# Nanobody replacements against an HTH marR-type domain-containing protein, step by step

The target is an HTH marR-type domain-containing protein from Alphaproteobacteria.

Target sequence: MAKNVLPTISFAGLTELLGYQIRQAQTASFRDLAGPFRKLGITPGEFSLLTIIDANMDIRQLDLVRIYGLDKSTLSVAVNRLSDRGMIRRRRLPQDRRNQGLSLTDAGQDLLQTATRIVNDQEDRMKMVISPQELDVLMGALRRIAATLRER

Starting nanobody: QVQLQESGGGLVQAGGSLRLSCAASGRTSRLRLVGWFRQAPGKEREFVATVHLLLRPIVYADFVKGRFTLSRDNAKNMVYLQMNSLKPEDTAVYYCGAALNAYSFTDLDIYNYWGQGTQVTVSS

Backbone model:
């Protein structure tokens, strides 16, 4: 019985691009979070949003657009969804009556705590294949790349 | 709503080691940061080391680089500061501080709760 020979696929040097490797790692991370986060009814982007609001009580949605990097309509949908679930509350700001400040409710803080355990489990698994020295160098490099590209 | 109790201070010779402990009790589930600050006589309280209780990064002041290690025992609500290679200039009252948000790891004004302090004295 003859065996079929499958074609070898060439990546033509694509695997040597920094952008390719960054995208591959990010995609793998989000896929790994997808199942557990679906059970919580959030996305990785919504986890980041909860984390930022938790650290920045009464942050305005305008400020989040600048920091978070999503388009305004995508951010608004996420904020509204979390607010409708009772995870975020809106509050009138004395200094800016046109914009409301965002903060987490008690339920939002509990959701963030649960989601953070999932993220920490993934962080632990990723760090098992990276030395502490490699991690420090990698974090510095990624931060510099992001800052350089964001300025343009 | 949160009580912090430091322990582990004392007198030690230069080059020696001490391990400080901070026990947190009360309504601790909303805490975001627990860390160590110190105050030498006649000086302002200064940042030493802090950990984020959910996300887990640890930040150290530049002057303690490599000599102090912060760790924690989540089951016991304990945070530890292992201090090695102690110098006379490390002599201070060491305070455990806790914060409800992580806006800044190092800014004293963010920290809502403080312990009574534990004296560390390093003799030459």
């Amino acid at each position: 019985m003859a065996k079929n020979v499958l074609p070898t696929i060439s990546f033509a040097g694509l695997t040597e691009l920094l952008g390719y490797q960054i995208r591959q790692a990010q995609t793998a991370s989000f896929r790994d979070l997808a199942g557990p986060f679906r059970k919580l009814g959030i996305t990785p982007g919504e986890f980041s949003l909860l984390t930022i609001i938790d650290a920045n009580m009464d942050i305005r949605q305008l400020d989040l657009v600048r920091i978070y990097g999503l388009d305004k309509s995508t951010l608004s949908v996420a904020v509204n969804r979390l607010s409708d679930r009772g995870m975020i509350r809106r509050r009138r700001l004395p200094q800016d009556r046109r914009n409301q400040g965002l903060s987490l409710t008690d339920a939002g803080q509990d959701l963030l705590q649960t989601a953070t355990r999932i993220v920490n489990d993934q962080e632990d698994r990723m760090k098992m294949v990276i030395s502490p020295q490699e991690l420090d160098v990698l974090m510095g490099a990624l931060r510099r790349i992001a800052a350089t590209l964001r300025e343009r | 709503q949160v009580q912090l109790q430091e322990s582990g201070g004392g007198l030690v010779q230069a080059g020696g080691s001490l391990r400080l402990s901070c026990a947190a009790s009360g309504r601790t589930s909303r805490l975001r940061l627990v860390g160590w600050f110190r105050q030498a006589p006649g000086k302002e309280r200064e940042f030493v080391a802090t950990v984020h209780l959910l996300l887990r990064p640890i930040v150290y002041a530049d002057f303690v680089k490599g000599r102090f290690t912060l760790s924690r025992d989540n089951a016991k609500n304990m945070v530890y500061l292992q201090m090695n290679s102690l110098k006379p200039e490390d002599t201070a009252v060491y305070y455990c501080g806790a914060a409800l948000n992580a806006y800044s790891f190092t800014d004293l004004d963010i920290y809502n709760y403080w312990g009574q302090g534990t004296q560390v004295t390093v003799s030459s």

The structures, and every verdict on whether a replacement helped, hurt or left binding alone, came from computation, not from measurement.

## Step 1: Arg30→Tyr and Leu55→Arg

The template was the starting nanobody, numbered sequentially along the chain. Its Arg30, in CDR1, formed salt bridges with the target's Asp106 and Asp110 and also hydrogen-bonded to and packed against the target's Gln109. Its Leu55, in CDR2, made only light contact with the target's Phe47, Thr51, Thr116 and Asn120. The predicted interaction made by the Arg30→Tyr, Leu55→Arg variant lost a great deal of strength against the template, which stayed unchanged. The model did not settle on a reliable placement for either new residue. A likely factor is that tyrosine has no positive charge to offer the two aspartates, though the arginine at 55 may share the blame.

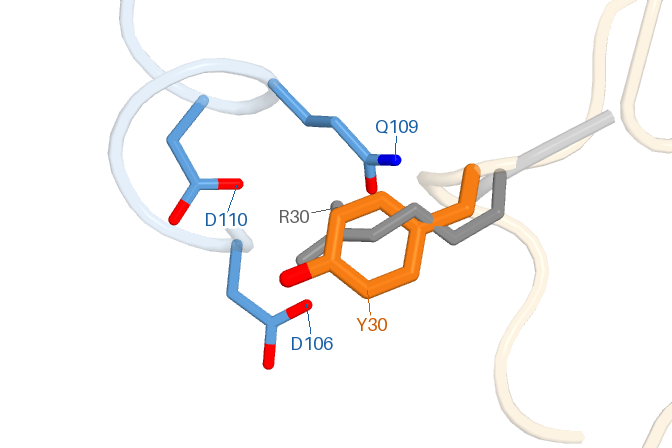
Binder Arg30→Tyr near the target's Asp106, Gln109 and Asp110, with the old side chain in gray, the new one in orange and the target residues in blue. These views use one predicted model apiece and draw its polar contacts as dashes; only those that persist from model to model count as bonds in the text.

## Step 2: Arg32→Lys and Leu55→Trp

The template's Arg32, in CDR1, packed against the target's Asp54 and formed a salt bridge with it. Leu55 was again the residue lightly touching Phe47, Thr51, Thr116 and Asn120 of the target. Owing to Arg32→Lys and Leu55→Trp, the complex was predicted to weaken severely, so neither was carried forward. No trustworthy contacts could be read for Lys32 or Trp55. Tryptophan is much bulkier than leucine and may not have fitted, but the pair cannot be separated.

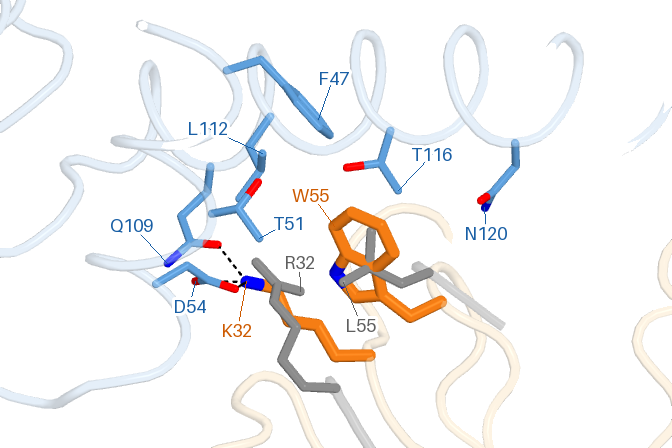
Binder Arg32→Lys and Leu55→Trp, shown with target residues including Asp54, Phe47, Thr51 and Asn120.

## Step 3: Arg30→Tyr and Arg56→Lys

Arg30→Tyr came up again, this time with a replacement in CDR2. The template's Arg56 packed against the target's Asn120, hydrogen-bonded to both its side chain and its backbone, and formed a salt bridge with the target's Asp124. The Arg30→Tyr, Arg56→Lys variant of the binder lost much of its predicted affinity, and the template stood. Neither new residue was placed with confidence. Lysine keeps the charge but has fewer hydrogen-bonding groups than arginine, which may matter where one side chain serves both Asn120 and Asp124.

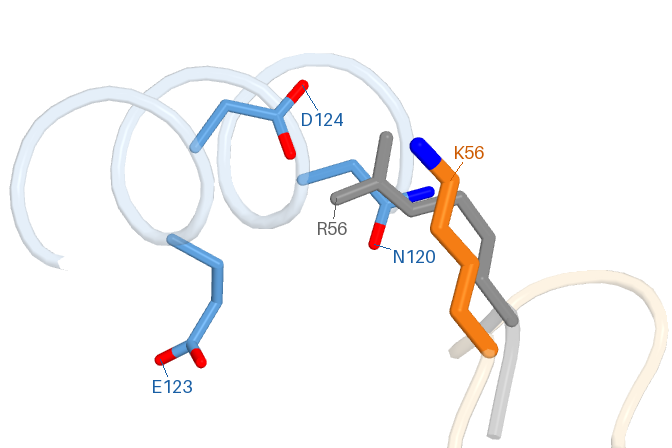
Binder Arg56→Lys beside the target's Asn120, Glu123 and Asp124.

## Step 4: Arg32→Lys and Tyr103→Gln

Here Arg32, the partner of the target's Asp54, was replaced together with Tyr103, a CDR3 residue that packed against the target's Asn56. The modeled complex suggested that Arg32→Lys with Tyr103→Gln, versus the template, greatly loosened binding to the target. Neither was kept. The new side chains had no dependable position in the model. Glutamine lacks tyrosine's aromatic ring, and lysine lacks arginine's broad, flat end group, so either contact could have suffered.

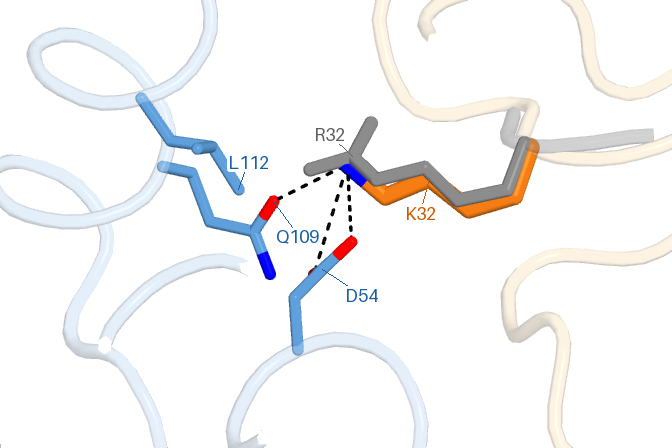
Binder Arg32→Lys near target residues Asp54, Gln109 and Leu112.

## Step 5: Asn101→Ser and Tyr103→Lys

Both positions lie in CDR3. The template's Asn101 only grazed the target's Asp54 and Ala55, while Tyr103 packed against the target's Asn56. Against the template, Asn101→Ser with Tyr103→Lys likely won on binding, by a plain margin, and the pair became part of the new template. The Ser101 side chain now hydrogen-bonded to the backbone of the target's Ala55, and Lys103 lightly touched Ala55 and Asn56. Arg56 gave up its hydrogen bond to the Asn120 side chain but kept the one to its backbone. The new serine bond is a plausible source of the gain, although the two replacements were never tested apart.

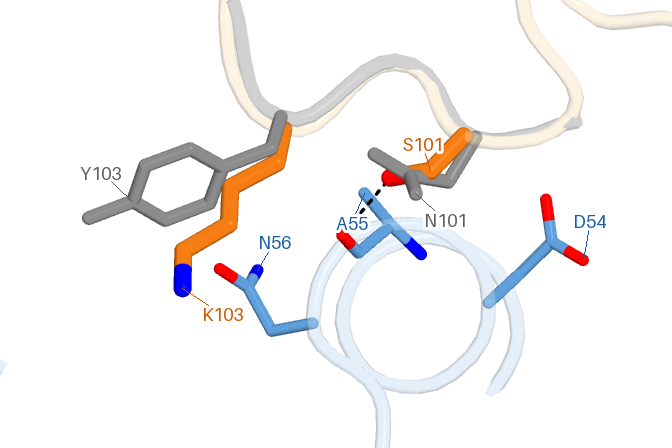
Binder Asn101→Ser and Tyr103→Lys near the target's Asp54, Ala55 and Asn56.

## Step 6: Leu55→Pro and Ala102→Met

On the updated template, Leu55 still made its light contacts with Phe47, Thr51, Thr116 and Asn120 of the target, and Ala102, in CDR3, just reached the target's Ala55. The affinity of the Leu55→Pro, Ala102→Met variant probably sank far below the template's, which was retained. The model gave no reliable view of either new residue. Proline stiffens a backbone and methionine is much larger than alanine, so either could have disturbed its loop.

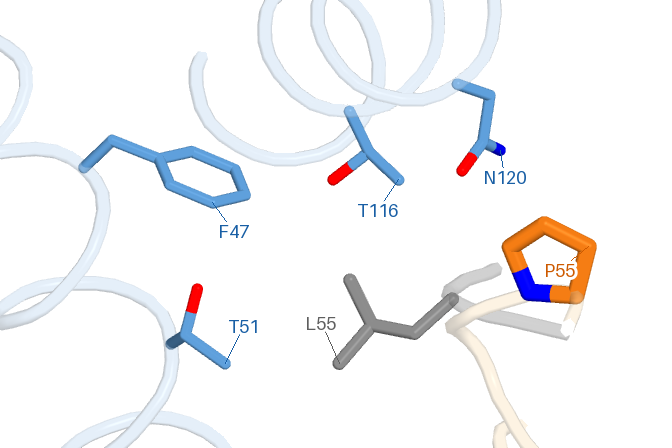
Binder Leu55→Pro, laid onto the earlier design's pose, near the target's Phe47, Thr51, Thr116 and Asn120.

## Step 7: Arg30→Lys and Ser101→Gly

In this template Arg30 hydrogen-bonded to and packed against the target's Gln109, and the Ser101 side chain held the backbone of the target's Ala55. The predicted interaction made by the Arg30→Lys, Ser101→Gly variant lost strength heavily against the template, so both were dropped. Lys30 formed a salt bridge with the target's Asp106, but its contacts with Gln109 were gone. Gly101, with no side chain to hydrogen-bond, only brushed Asp54 and Ala55. Nearby, Ala102 packed against the target's Ala55, while Lys103 packed against Asn56 and formed a backbone-to-backbone hydrogen bond with Ala55. The lost contacts may have cost more than these gains, but the contacts alone do not explain so large a drop.

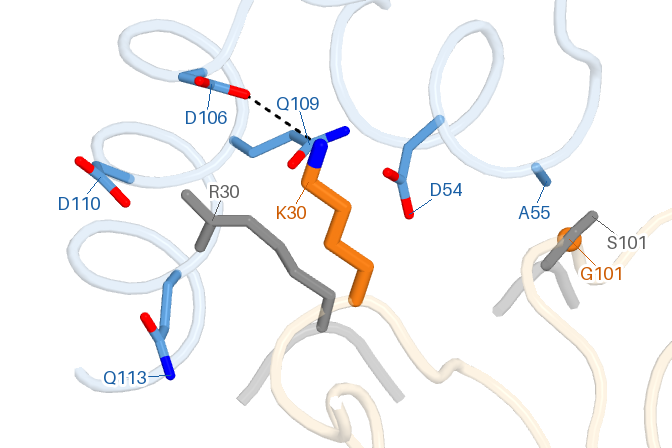
Binder Arg30→Lys and Ser101→Gly, with target residues including Ala55, Asp106 and Gln109.

## Step 8: Leu54→Tyr and Ser101→Tyr

The template's Leu54, in CDR2, used its backbone to hydrogen-bond to the target's Asn120. Ser101 held the Ala55 backbone as before. Owing to Leu54→Tyr and Ser101→Tyr, the predicted complex stayed about as strong as before, and the template was not updated. Tyr54 kept the backbone bond to Asn120 and packed against the target's Gln113. Tyr101 lost the serine's hydrogen bond but packed against Ala55 and Met57, and Arg30 gained a salt bridge and a hydrogen bond to the target's Asp54. The new aromatic packing may have roughly offset the lost bond.

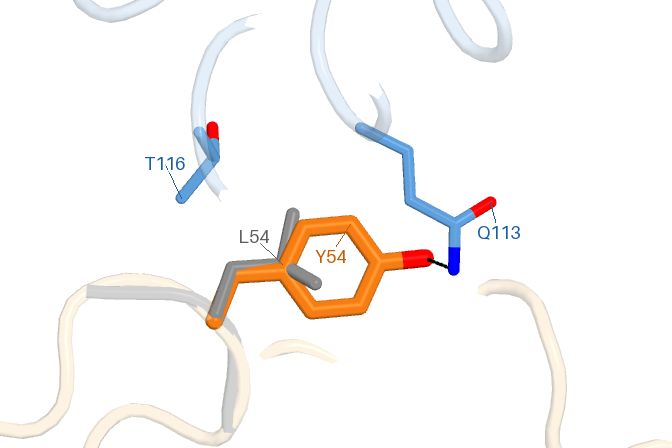
Binder Leu54→Tyr near the target's Gln113 and Thr116.

## Step 9: Arg30→Phe and Arg56→Tyr

Two arginines were replaced by aromatic residues: Arg30, which sat on the target's Gln109, and Arg56, which held the Asn120 backbone, packed against that residue and formed a salt bridge with Asp124. The Arg30→Phe, Arg56→Tyr variant of the binder lost a large share of its predicted affinity, and the template was unchanged. Neither ring was placed confidently. Neither carries a positive charge, a likely handicap beside so acidic a surface.

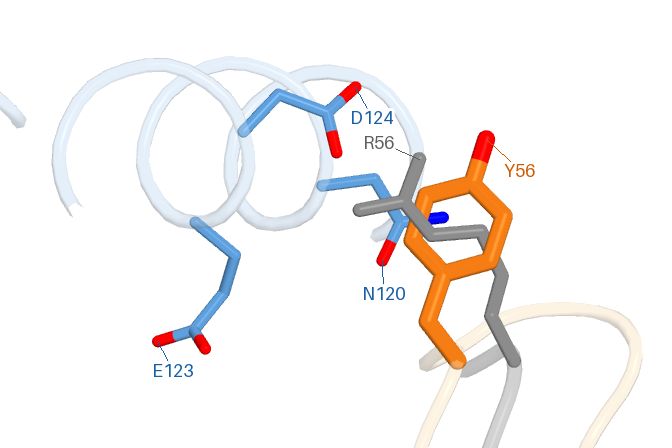
Binder Arg56→Tyr beside the target's Asn120, Glu123 and Asp124.

## Step 10: Arg32→Asn and Leu55→Ser

Arg32 supplied the salt bridge to the target's Asp54, and Leu55 its usual light contacts around Phe47 and Thr51. The modeled complex suggested that Arg32→Asn with Leu55→Ser, versus the template, loosened binding to the target badly. Neither was adopted. The model was unsure where both new side chains lay. Asparagine is uncharged and cannot form a salt bridge with Asp54, which probably contributed.

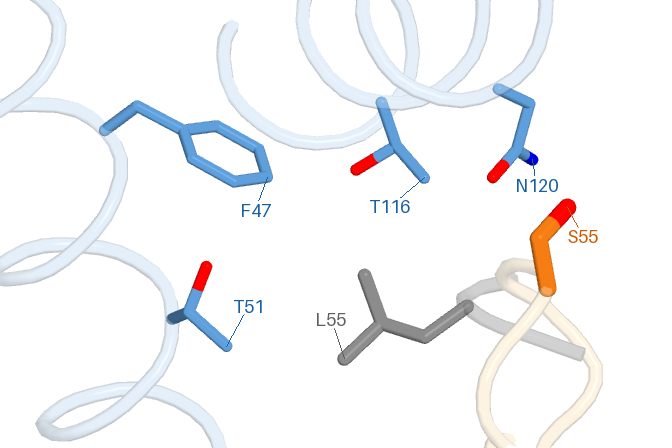
Binder Leu55→Ser, laid onto the earlier design's pose, near the target's Phe47, Thr51, Thr116 and Asn120.

## Step 11: Arg32→Asn and Arg56→Ser

This step removed two positive charges, the one facing the target's Asp54 and the one facing Asp124. Against the template, Arg32→Asn with Arg56→Ser likely lost on binding, and by a wide margin, so the template held. No firm contacts emerged for Asn32 or Ser56. Both are short and neutral, so the loss of two salt bridges is the simplest reading.

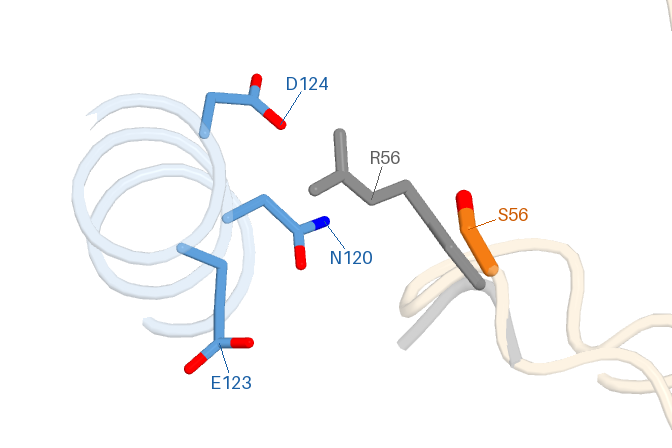
Binder Arg56→Ser, laid onto the earlier design's pose, beside the target's Asn120, Glu123 and Asp124.

## Step 12: Arg30→His and Leu55→Asn

Arg30 was still hydrogen-bonded to and packed against the target's Gln109, and Leu55 still lay lightly near Phe47, Thr51, Thr116 and Asn120. The affinity of the Arg30→His, Leu55→Asn variant probably sank well below the template's, and neither replacement was kept. The model could not place His30 or Asn55 reliably. Histidine is shorter than arginine and mostly uncharged at neutral pH, while asparagine swaps a greasy side chain for a polar one. Either may have hurt.

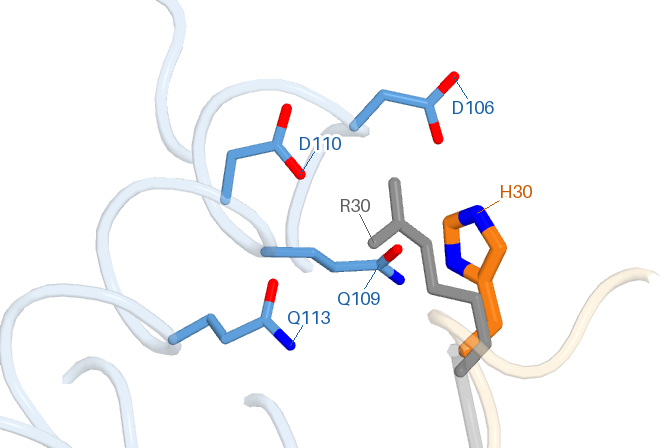
Binder Arg30→His near the target's Asp106, Gln109, Asp110 and Gln113.

## Step 13: Val34→Met and Ser101→Thr

Val34, in CDR1, had no lasting contact with the target, while the Ser101 side chain hydrogen-bonded to the Ala55 backbone. The predicted interaction made by the Val34→Met, Ser101→Thr variant roughly kept the strength of the template, which remained in place. Met34 also stayed clear of the target, and Thr101 made the same hydrogen bond to Ala55. Threonine carries the same hydroxyl group as serine, which fits the lack of change.

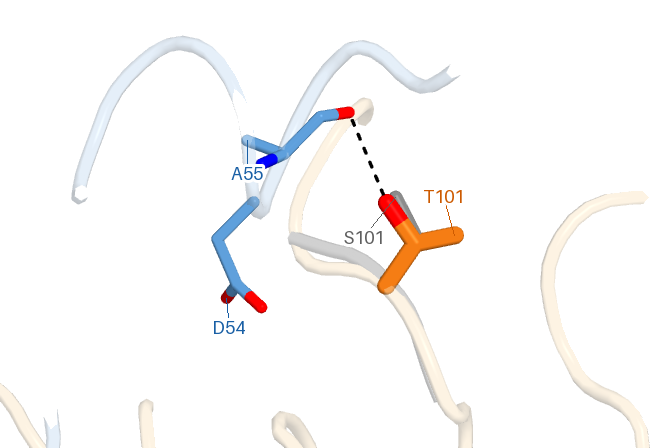
Binder Ser101→Thr near the target's Asp54 and Ala55.

## Step 14: Arg30→Gly and Leu55→Met

Arg30, on the target's Gln109, gave way to a residue with no side chain, and the lightly placed Leu55 to another greasy one. Owing to Arg30→Gly and Leu55→Met, the complex was predicted to weaken plainly, and the template was kept. Met55 packed against the target's Phe47 and Thr51, a firmer contact than leucine's, but Gly30 had no lasting contact at all. The lost arginine probably outweighed the better packing.

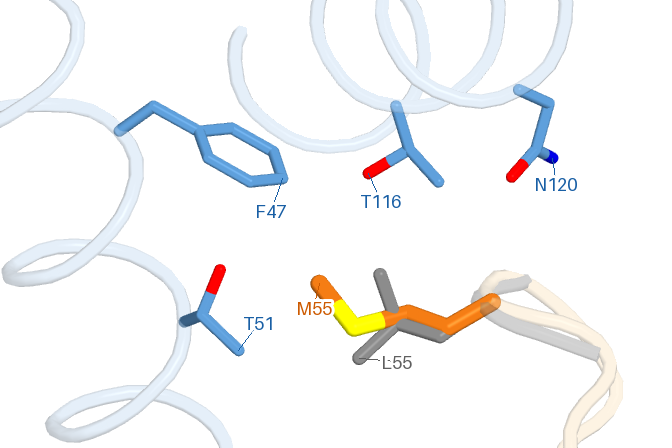
Binder Leu55→Met near the target's Phe47, Thr51, Thr116 and Asn120.

## Step 15: Arg56→Phe and Ala102→Ile

Arg56 still bonded to the Asn120 backbone and formed its salt bridge with the target's Asp124, while Ala102 just reached the target's Ala55. The Arg56→Phe, Ala102→Ile variant of the binder lost predicted affinity on a large scale, and both replacements were discarded. Neither new residue had a credible placement. Phenylalanine can neither hydrogen-bond through its side chain nor pair with an aspartate, a probable reason, though the bulkier isoleucine may have added to it.

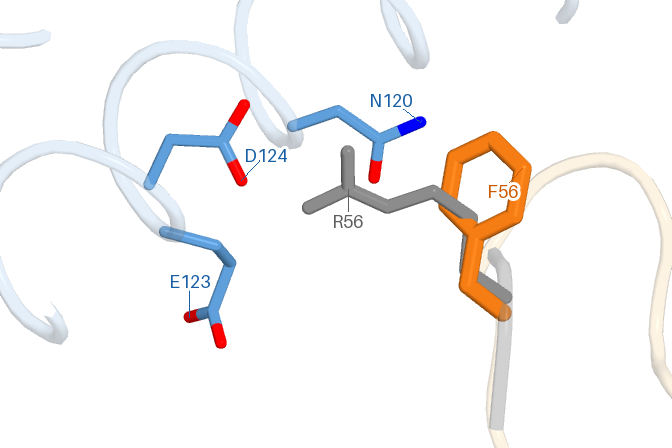
Binder Arg56→Phe, laid onto the earlier design's pose, beside the target's Asn120, Glu123 and Asp124.

## Step 16: Pro57→Ile and Phe105→Tyr

Neither Pro57, in CDR2, nor Phe105, in CDR3, had a lasting contact with the target. The modeled complex suggested that Pro57→Ile with Phe105→Tyr, versus the template, tightened binding to the target by a plain margin, so both joined the template. Ile57 and Tyr105 did not touch the target steadily either, so the contacts do not explain the gain. An indirect effect on the loops is possible.

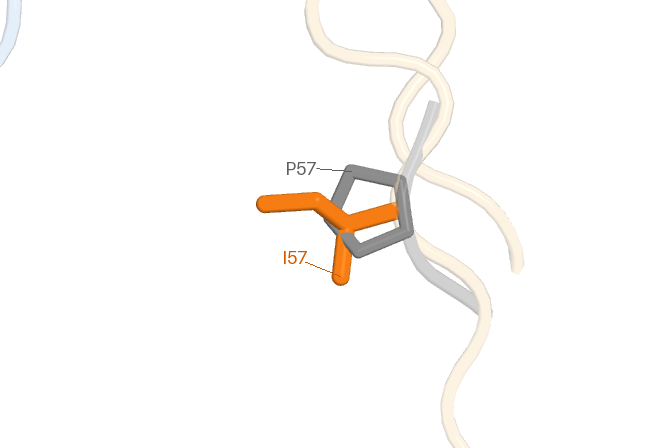
Binder Pro57→Ile, with no target residue close enough to be drawn.

## Step 17: Arg32→Glu and Leu54→Arg

Arg32 packed against and formed a salt bridge with the target's Asp54, and the Leu54 backbone hydrogen-bonded to the target's Asn120. Against the template, Arg32→Glu with Leu54→Arg likely lost on binding by a wide margin, and neither was taken up. The model had no clear position for either residue. Glutamate would set a negative charge near Asp54, where repulsion is expected, but the effect of Arg54 cannot be separated.

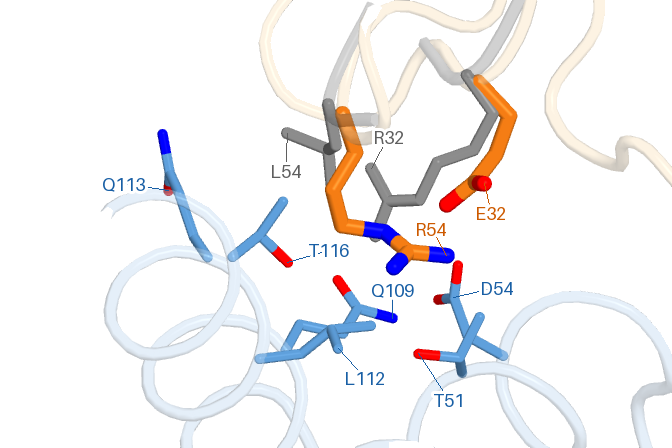
Binder Arg32→Glu and Leu54→Arg, laid onto the earlier design's pose, with target residues including Asp54, Gln113 and Thr116.

## The final design

The overall best was the template from step 16, which carries Asn101→Ser, Tyr103→Lys, Pro57→Ile and Phe105→Tyr. It was predicted to bind far better than the starting nanobody, with moderate confidence in its modeled interface.

Final nanobody: QVQLQESGGGLVQAGGSLRLSCAASGRTSRLRLVGWFRQAPGKEREFVATVHLLLRIIVYADFVKGRFTLSRDNAKNMVYLQMNSLKPEDTAVYYCGAALSAKSYTDLDIYNYWGQGTQVTVSS

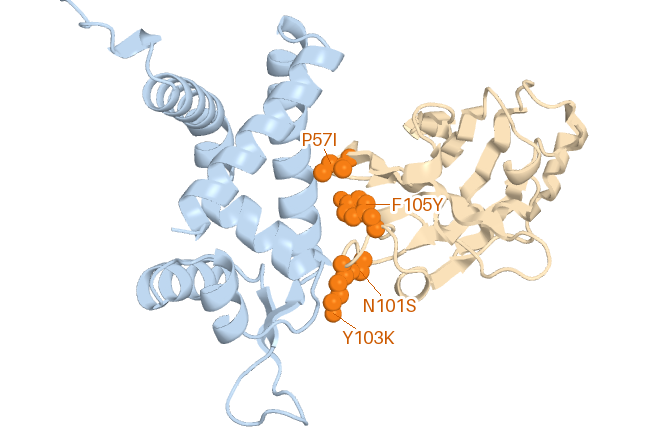
The whole final complex, with the target in pale blue, the binder in pale orange and the side chains that differ from the start as orange spheres.

## What this target wants from a binder

The predictions favor keeping three arginines. Arg30 works against Gln109, Arg32 against Asp54, and Arg56 against Asn120 and Asp124. Every replacement tried at these positions came out worse, including lysine at each, so positive charge alone did not seem to be enough. Neutral residues fared no better, nor did glutamate at 32. Since each step changed two positions, the cost of any single one remains uncertain.

Position 101 in CDR3 favors a small hydroxyl side chain that can reach the Ala55 backbone. Serine arrived with a gain and threonine held level. Tyrosine also held level, by packing instead, while glycine appeared only in a losing pair. Lysine at 103 is compatible with good binding, but its own share is unknown.

In CDR2, position 54 contributes through its backbone. It tolerated tyrosine, while arginine there was tried only beside the unfavorable Glu32. Leucine is the safest choice at 55, since charged, polar, bulky and rigid substitutes all sat in losing pairs, though always with another suspect change. Larger residues at 102 carry the same doubt.

Finally, positions away from the target deserve attention too. Ile57 and Tyr105 came with a predicted gain without touching it, for reasons the contacts do not show.